# Antibody Fv variants against a DUF465 domain-containing protein

The target was a DUF465 domain-containing protein from an Acidobacteriota bacterium.

Target sequence: MAVDTESIEALFPKNGELRELSVEHHKLDERLEELTKRHFLSKPEQVEQTNLKKLKLKIKDRIESIVREHRSDTVASGE

Starting Fv, numbered sequentially along each chain: VH: EVQLVESGGGLVQPGGSLRLSCAASGFTVSLYAMHWVRQAPGKGLEWVGALGIDGSEYYNSNLKSRFTISRDTSKNTVYLQMNSLRAEDTAVYYCARALGILQPLVFGYWGQGTLVTVSS VL: DIQMTQSPSSLSASVGDRVTITCRASESIDYGLSWYQQKPGKAPKLLIYNAKYLQSGVPSRFSGSGSGTDFTLTISSLQPEDFATYYCKQESEDSSTFGQGTKVEIK

In silico complex, binder last:
Amino acid sequence: MAVDTESIEALFPKNGELRELSVEHHKLDERLEELTKRHFLSKPEQVEQTNLKKLKLKIKDRIESIVREHRSDTVASGE
Amino acid sequence: EVQLVESGGGLVQPGGSLRLSCAASGFTVSLYAMHWVRQAPGKGLEWVGALGIDGSEYYNSNLKSRFTISRDTSKNTVYLQMNSLRAEDTAVYYCARALGILQPLVFGYWGQGTLVTVSS
Amino acid sequence: DIQMTQSPSSLSASVGDRVTITCRASESIDYGLSWYQQKPGKAPKLLIYNAKYLQSGVPSRFSGSGSGTDFTLTISSLQPEDFATYYCKQESEDSSTFGQGTKVEIK
């Protein structure tokens, strides 16, 4: 299930890992955007681009897991 | 609050084996490069090896074949398996995390270390 | 392997002194150098990365400079809590290498 930016930011006061991952995701996006602007990529840059795309997906998965865990904990506690 | 807690150190005889653990909290170990660094009594810092995000293993060439780095993502823990131990392996062993995902070789966070003593 | 050589191996200085520690790499590492502080009985602490960037929470009296093979850590006004050993480390290769350390003693 997709998680929007507003839902993620609402959890920043409660979860330091989520804040860090959001910052790292932004840094990965900036580096990927830089690589995407180039007319061609060197072999090391092609490897970097592939690795950054994989990392971005792993970060998204972890962010979604954290958000789901928070929603599950809220329901279980009877909020 | 990133925290790293090493454990598993102790006294071991030459030729023996020991597995060190680095329990991590506040982050996911598989998303950062993780390192082991050691320091013999009264000596400087010596890099032991690393486990990259992709699972690639890197070792100090002087220590290779006797040491293996691994992780268990379900326990959020990194391990250092040490075999065929020698007196010169006596040191405090530190676990370190990369400063960020894009700074894998900058050691931004450190545990307090665990002492390994190799002696008859 | 890239060899990292620190100078001096030790020094003594007074509170308020300007302290300079140098680190030389055996081949160019561009800006790929970090500085660590270690107090007796404690884990190392990151001070400076990429030759010149101050880690969060590190006092502004610490600064780093240099590129290529020659790097400098400067403490502009030495404080009592700066008694420690300082290590440089190259960031350019997967097989990371530390300098041998510089011990700073307060007079």
């Amino acid at each position: 299930m997709a998680v929007d930016t507003e839902s993620i930011e609402a959890l920043f006061p409660k979860n330091g890992e989520l804040r860090e991952l959001s910052v790292e995701h932004h840094k990965l996006d900036e580096r990927l955007e830089e690589l995407t602007k180039r007319h061609f990529l060197s072999k090391p840059e092609q490897v970097e681009q592939t690795n950054l795309k994989k990392l971005k997906l792993k970060i998204k998965d972890r962010i979604e897991s954290i958000v789901r865990e928070h929603r599950s904990d809220t329901v279980a506690s009877g909020e | 609050e990133v925290q790293l807690v090493e454990s598993g150190g102790g006294l071991v005889q030459p030729g023996g084996s020991l597995r060190l653990s680095c329990a991590a909290s506040g982050f996911t170990v598989s998303l950062y490069a993780m390192h082991w660094v050691r320091q013999a009594p009264g000596k400087g810092l010596e890099w032991v090896g690393a486990l990259g995000i992709d699972g690639s293993e890197y070792y100090n060439s002087n220590l290779k074949s006797r040491f293996t780095i691994s992780r268990d993502t379900s326990k959020n823990t990194v391990y250092l398996q040490m075999n065929s131990l020698r007196a010169e392996d006596t040191a405090v062993y530190y676990c370190a995390r990369a400063l960020g995902i894009l700074q894998p070789l900058v050691f931004g966070y450190w545990g307090q270390g665990t002492l390994v003593t190799v002696s008859s | 392997d890239i060899q990292m050589t620190q100078s001096p191996s030790s020094l003594s200085a007074s509170v308020g002194d300007r302290v300079t520690i140098t680190c030389r790499a055996s081949e160019s590492i561009d800006y790929g150098l970090s500085w660590y502080q270690q107090k007796p009985g404690k884990a190392p602490k990151l001070l400076i990365y990429n030759a010149k960037y101050l880690q969060s929470g590190v006092p502004s009296r610490f600064s780093g400079s240099g590129s290529g093979t020659d790097f400098t850590l400067t403490i502009s006004s030495l404080q009592p809590e700066d008694f420690a050993t300082y290590y440089c480390k190259q960031e350019s290769e997967d097989s990371s290498t530390f300098g041998q350390g510089t011990k700073v003693e307060i007079k």

All structures and binding effects described here were computational predictions, not measurements.

## VH Leu102Met

With VH Leu102Met, the Fv was predicted to be an equivalent binder, and the baseline was unchanged. In CDR-H3, leucine had packed against target Lys27 and Leu28. Methionine, also hydrophobic but longer and more flexible, kept those contacts and reached target Leu52 without evident benefit.

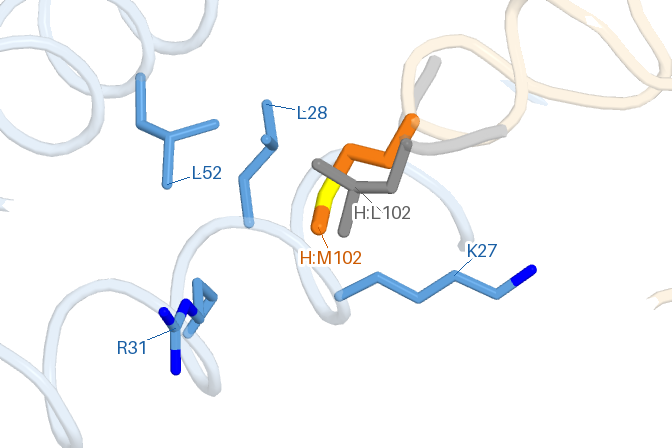
VH Leu102Met beside target Lys27, Leu28, Arg31 and Leu52, with the old side chain gray, the new one orange and target residues blue. Only one of the repeated predictions is pictured each time, with dashes for its possible hydrogen bonds; the discussion ignores those that don't recur across predictions.

## VH Leu31Val

Predicted affinity declined with VH Leu31Val, which was dropped. The CDR-H1 leucine had rested against target Lys58 and Arg62, whereas valine only grazed target Leu21. The shorter side chain probably could not reach the nonpolar stems of those basic residues. VH Arg71 also ended up near the like-charged target Lys58.

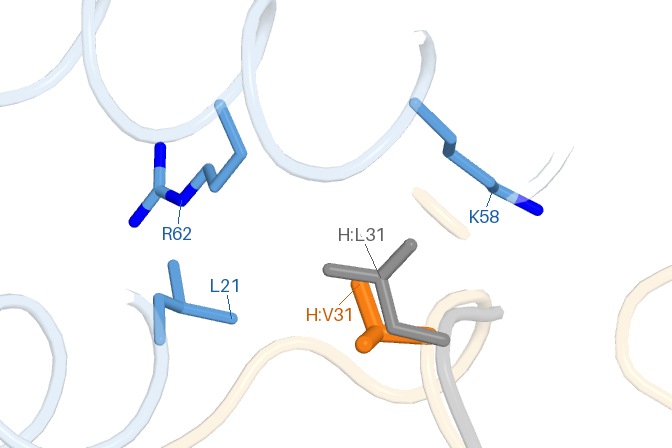
VH Leu31Val with target Leu21, Lys58 and Arg62.

## VH Phe27Trp

With VH Phe27Trp, the Fv was expected to bind about as tightly as the baseline, which was retained. Either ring at this CDR-H1 position only brushed target Glu17 and Glu20. VH Tyr32 stopped packing against target Glu20, apparently at little cost.

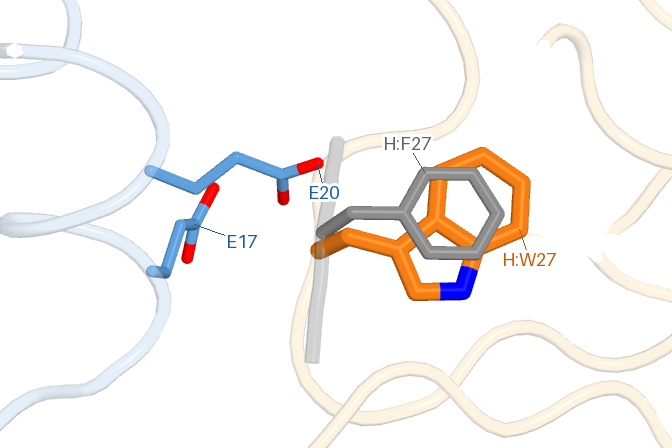
VH Phe27Trp with target Glu17 and Glu20.

## VH Ile101Pro

VH Ile101Pro gave a comparable binder in the prediction and was not kept. The CDR-H3 isoleucine had packed against target Glu24, Leu55 and Ile59, with a backbone hydrogen bond to Glu24. Proline, which has no backbone NH, lost that bond and the Ile59 contact but kept the other packing. VH Leu31 picked up target Ile59, which may have compensated.

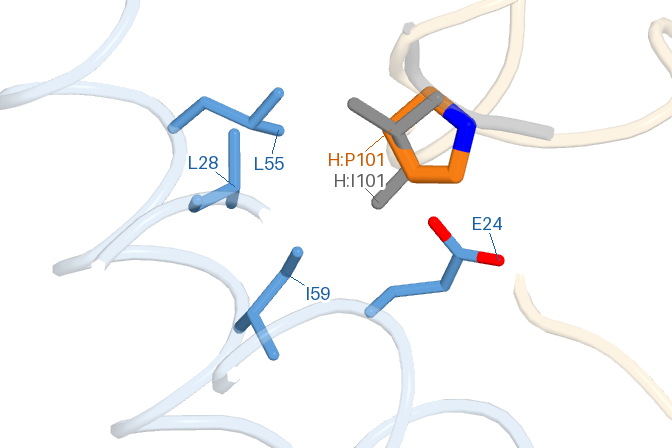
VH Ile101Pro with target Glu24, Leu28, Leu55 and Ile59.

## VH Thr28Val

Computed affinity fell sharply with VH Thr28Val, and the baseline stood. The CDR-H1 threonine had hydrogen-bonded to target Glu17 and Arg62, with a further backbone bond to Glu17. The variant could not be placed reliably on the target. Valine is nearly the same shape but has a methyl in place of the hydroxyl, so losing that polar group was the likely cause.

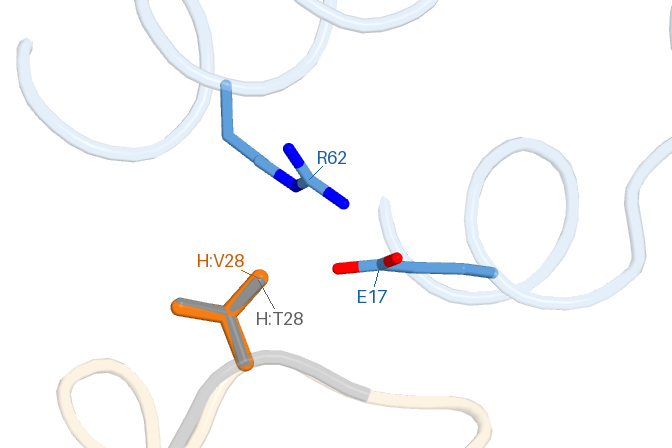
VH Thr28Val laid onto the baseline pose, with target Glu17 and Arg62.

## VH Asp54Leu + VH Ile101Val + VL Tyr53Thr

With VH Asp54Leu + VH Ile101Val + VL Tyr53Thr, the Fv was expected to bind more tightly, and this variant became the baseline. In CDR-H2, aspartate had made no stable contact, while leucine packed against target Asn51, Lys54 and Lys58. VH Val101 kept the backbone bond to target Glu24 and the packing on Glu24 and Leu55, and exchanged Ile59 for Leu28. VH Leu102 gained target Leu52. VL position 53, in CDR-L2, had no lasting contact before or after.

The added nonpolar packing was a plausible explanation, but no replacement could be credited individually.

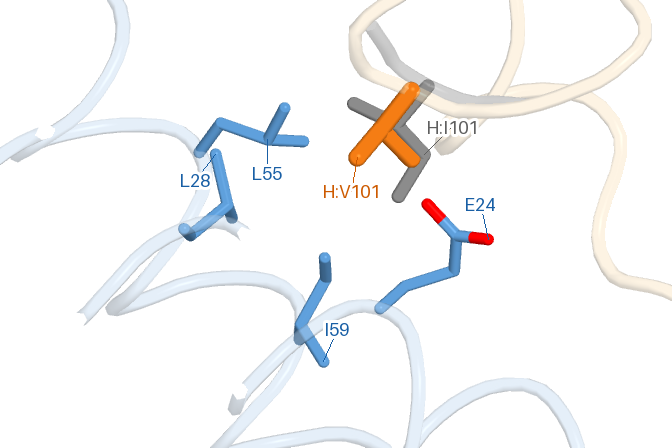
VH Ile101Val with target Glu24, Leu28, Leu55 and Ile59.

## VH Phe107Leu

The Fv carrying VH Phe107Leu was predicted to be as good a binder as the baseline, which stayed in place. Neither hydrophobic residue engaged the target consistently from this CDR-H3 position, so the ring seemed dispensable.

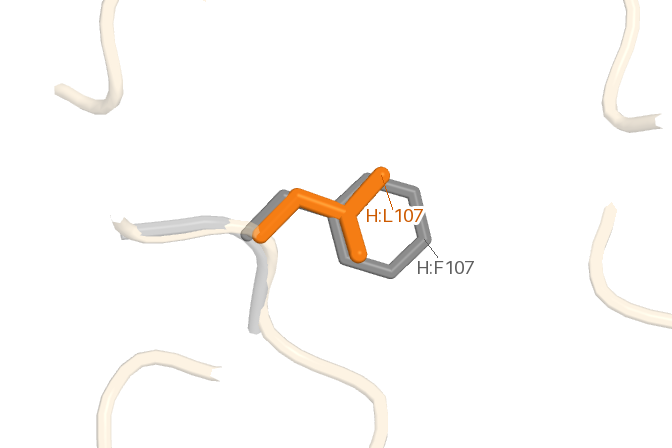
VH Phe107Leu, with no target residue close enough to draw.

## VH Leu102Phe

Modelled affinity dropped steeply with VH Leu102Phe, which was discarded. Leucine had fitted against target Lys27, Leu28 and Leu52, but the variant had no dependable binding pose. Since methionine had been tolerated, the site probably accepted an aliphatic chain more readily than a broad, rigid ring.

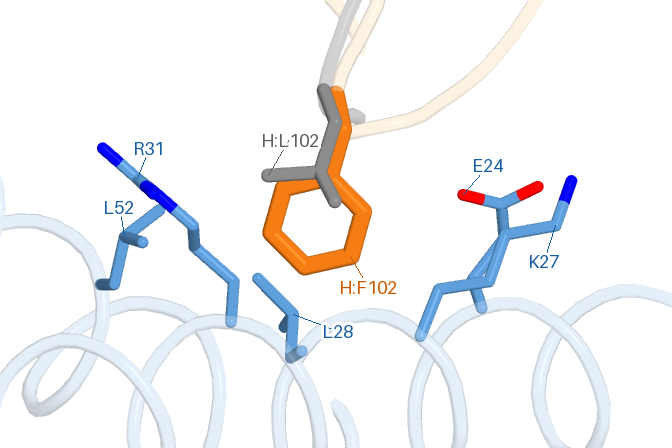
VH Leu102Phe laid onto the baseline pose, with target Glu24, Lys27, Leu28, Arg31 and Leu52.

## VH Tyr32Phe

With VH Tyr32Phe, the Fv was expected to bind more tightly, and the replacement joined the baseline. The CDR-H1 tyrosine had hydrogen-bonded to target Glu20 and packed against it. Phenylalanine gave up the bond, kept the packing and added target Leu21. Removing the hydroxyl may have let the ring settle against nonpolar surface while VH Arg97 still supplied a polar partner for target Glu20.

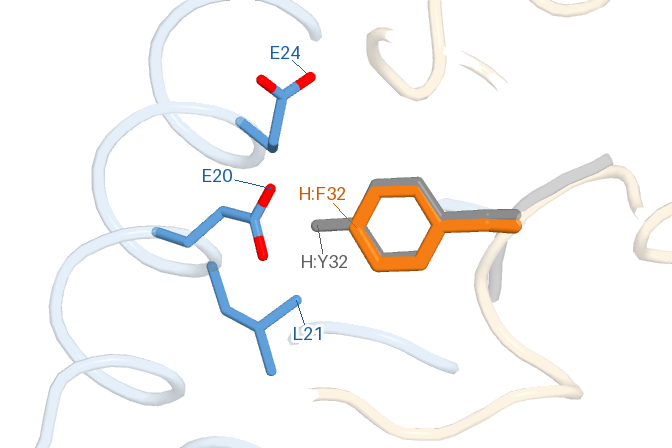
VH Tyr32Phe with target Glu20, Leu21 and Glu24.

## VH Ser56Asp

VH Ser56Asp was predicted to leave the Fv an equivalent binder and was not adopted. Neither serine nor aspartate held a contact from this CDR-H2 position, so the added negative charge apparently found no partner on the target.

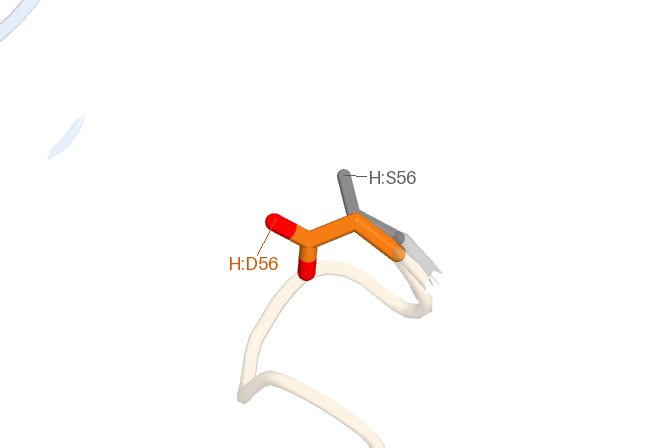
VH Ser56Asp, with no target residue near enough to show.

## VH Leu31Phe + VH Leu54Tyr + VH Arg97Lys

Predicted affinity fell far below the baseline with VH Leu31Phe + VH Leu54Tyr + VH Arg97Lys, and the set was dropped. VH Phe31 kept leucine's contacts with target Leu21, Lys58 and Arg62 and added Ile59. VH Tyr54 retained target Asn51 but lost Lys54. In CDR-H3, VH Lys97 preserved the salt bridge to target Glu20.

Elsewhere, VH Phe32 traded target Leu21 for Glu24, and VH Leu102 lost target Leu52. The larger rings may have disturbed the fit, or lysine may have substituted poorly for arginine, but the variant did not separate these effects.

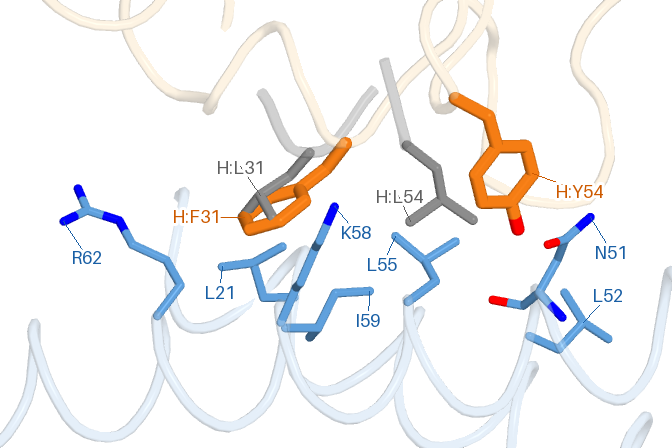
VH Leu31Phe and VH Leu54Tyr with target Leu21, Asn51, Leu52, Leu55, Lys58, Ile59 and Arg62.

## VH Gly26Arg + VH Phe27Arg + VH Leu99Ile

With VH Gly26Arg + VH Phe27Arg + VH Leu99Ile, the Fv was expected to bind less tightly, so the baseline was kept. The original CDR-H1 residues had only skimmed the target. VH Arg26 now packed against target Gly16 and Glu17 and formed a salt bridge with Glu20. VH Arg27 made a backbone hydrogen bond to target Glu17 but lay against the like-charged Arg62. In CDR-H3, position 99 shifted its glancing contact from target Glu20 to Glu24.

VH Thr28 lost its hydrogen bonds to target Glu17 and Arg62, VH Phe32 gained target Glu24, and VH Arg71 approached target Lys58. The lost bonds and charge repulsion probably outweighed the new contacts, though no single replacement could be blamed.

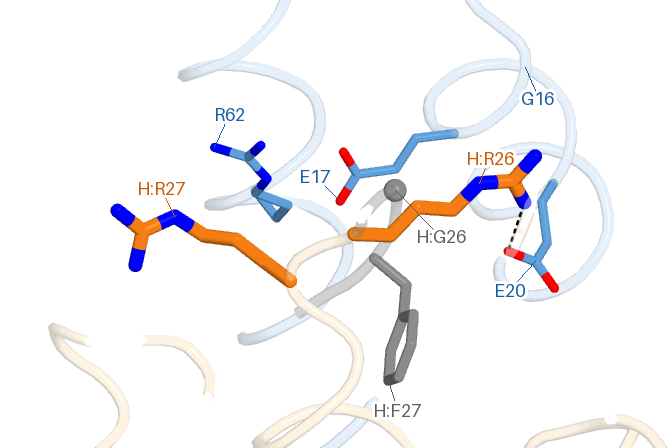
VH Gly26Arg and VH Phe27Arg with target Gly16, Glu17, Glu20 and Arg62, the old binder laid onto the new pose.

## VH Arg97Phe

VH Arg97Phe was predicted to make a much poorer binder and was rejected. Arginine had formed the salt bridge to target Glu20, and without it no convincing pose emerged. An uncharged ring could not pair with the carboxylate, which suggested that this charge pair helped anchor the Fv.

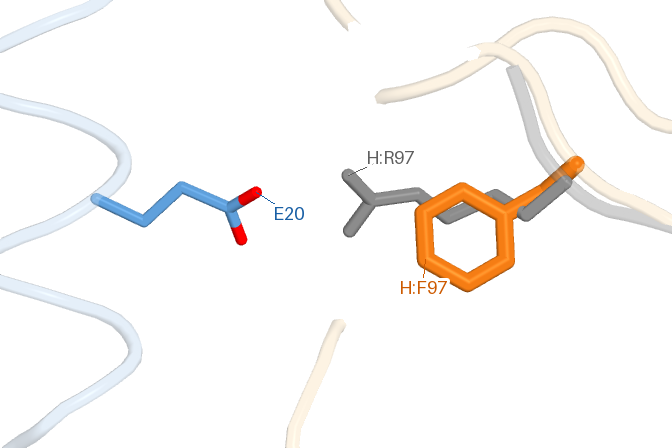
VH Arg97Phe laid onto the baseline pose, with target Glu20.

## VH Ile53Thr + VH Arg97Thr + VH Leu102Arg

Computed affinity showed a large decline with VH Ile53Thr + VH Arg97Thr + VH Leu102Arg, and the baseline remained. The variant's placement was too uncertain to assign contacts. The replacements made the CDR-H2 residue that had packed on target Leu55 smaller and more polar, removed the partner of target Glu20, and put a positive charge where leucine had met target Lys27, Leu28 and Leu52. Any of these could have contributed.

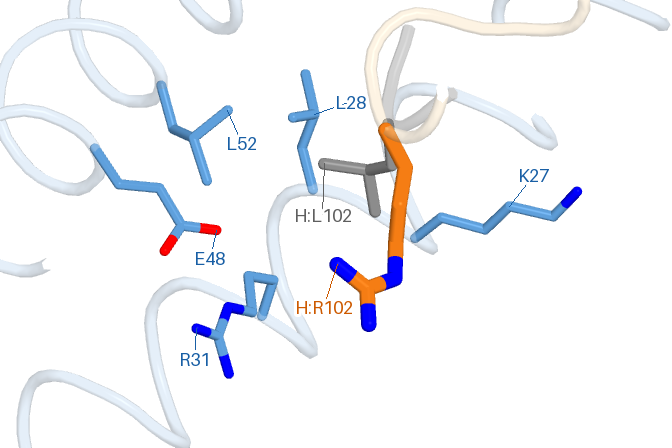
VH Leu102Arg laid onto the baseline pose, with target Lys27, Leu28, Arg31, Glu48 and Leu52.

## VH Gly52Gln

With VH Gly52Gln, the Fv was expected to bind more tightly, and the variant became the baseline. Neither residue made a persistent target contact from this CDR-H2 position, although VH Val101 gained packing against target Ile59. Glutamine may have acted indirectly through loop shape, but the contacts did not establish a cause.

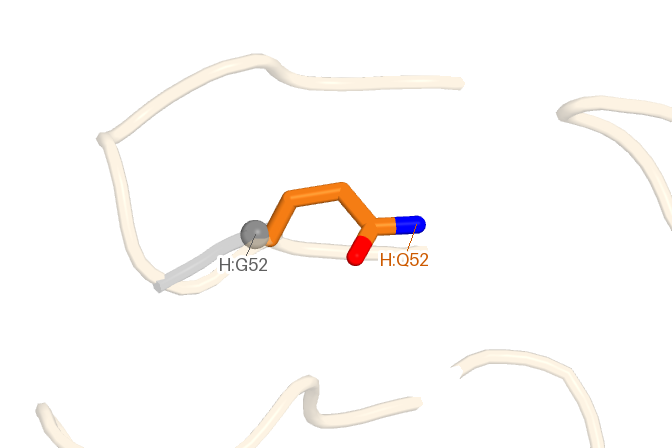
VH Gly52Gln, with no target residue within drawing range.

## VH Gln103Leu

VH Gln103Leu yielded a binder predicted to match the baseline and was not carried forward. This CDR-H3 position formed no regular target contact with either residue, so the extra hydrophobicity apparently went unused.

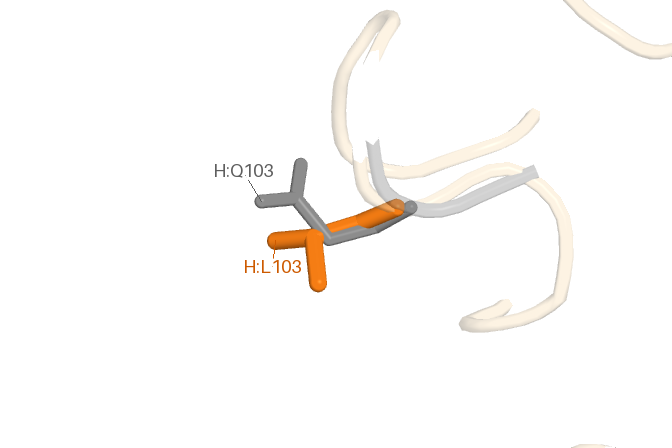
VH Gln103Leu, with no target residue close enough to appear.

## Final design

The best design carried VH Tyr32Phe + VH Gly52Gln + VH Asp54Leu + VH Ile101Val + VL Tyr53Thr. It was predicted to bind far better than the starting Fv, with moderate confidence in the modelled interface.

Final sequence: VH: EVQLVESGGGLVQPGGSLRLSCAASGFTVSLFAMHWVRQAPGKGLEWVGALQILGSEYYNSNLKSRFTISRDTSKNTVYLQMNSLRAEDTAVYYCARALGVLQPLVFGYWGQGTLVTVSS VL: DIQMTQSPSSLSASVGDRVTITCRASESIDYGLSWYQQKPGKAPKLLIYNAKTLQSGVPSRFSGSGSGTDFTLTISSLQPEDFATYYCKQESEDSSTFGQGTKVEIK

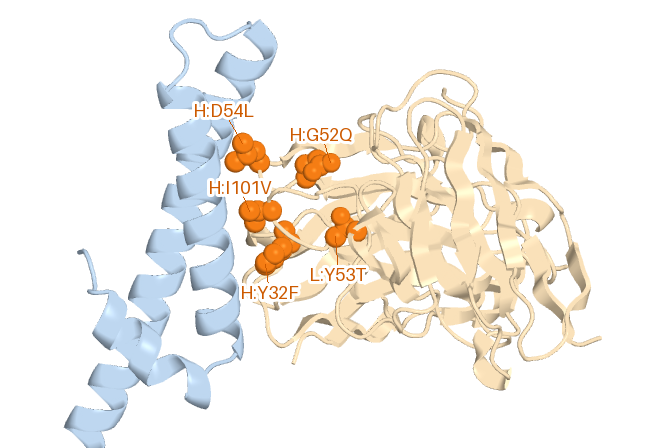
The final complex, with the target pale blue, the Fv pale orange and side chains that differ from the start as orange spheres.

## What the predictions favored

The predictions favored polar anchors combined with closely fitted nonpolar packing, all supplied by VH, on a helical target surface. The anchors were the VH Thr28 hydroxyl, bonded to target Glu17 and Arg62, and the positive charge of VH Arg97, paired with target Glu20.

Packing came mostly from medium-sized aliphatic side chains. VH Leu31 lay against target Leu21, Lys58 and Arg62, VH Ile53 against target Leu55, and VH Leu54 against target Asn51, Lys54 and Lys58. VH Val101 met target Glu24, Leu28 and Ile59, and its backbone bond to Glu24 appeared dispensable, given the proline variant. Leucine or methionine suited VH position 102, beside target Lys27, Leu28 and Leu52. At VH position 32, a ring without a hydroxyl was preferred against target Glu20 and Leu21. Glutamine was favored over glycine at VH position 52 despite making no stable contact itself.

The predictions argued against removing either anchor, shortening VH Leu31 or placing a bulky ring at VH position 102. Rings at VH positions 31 and 54, and arginines near target Arg62 or Lys27, were suspect but appeared only in combined variants. The replacements tried at VH positions 56, 103 and 107, which had no lasting target contact, offered no predicted gain.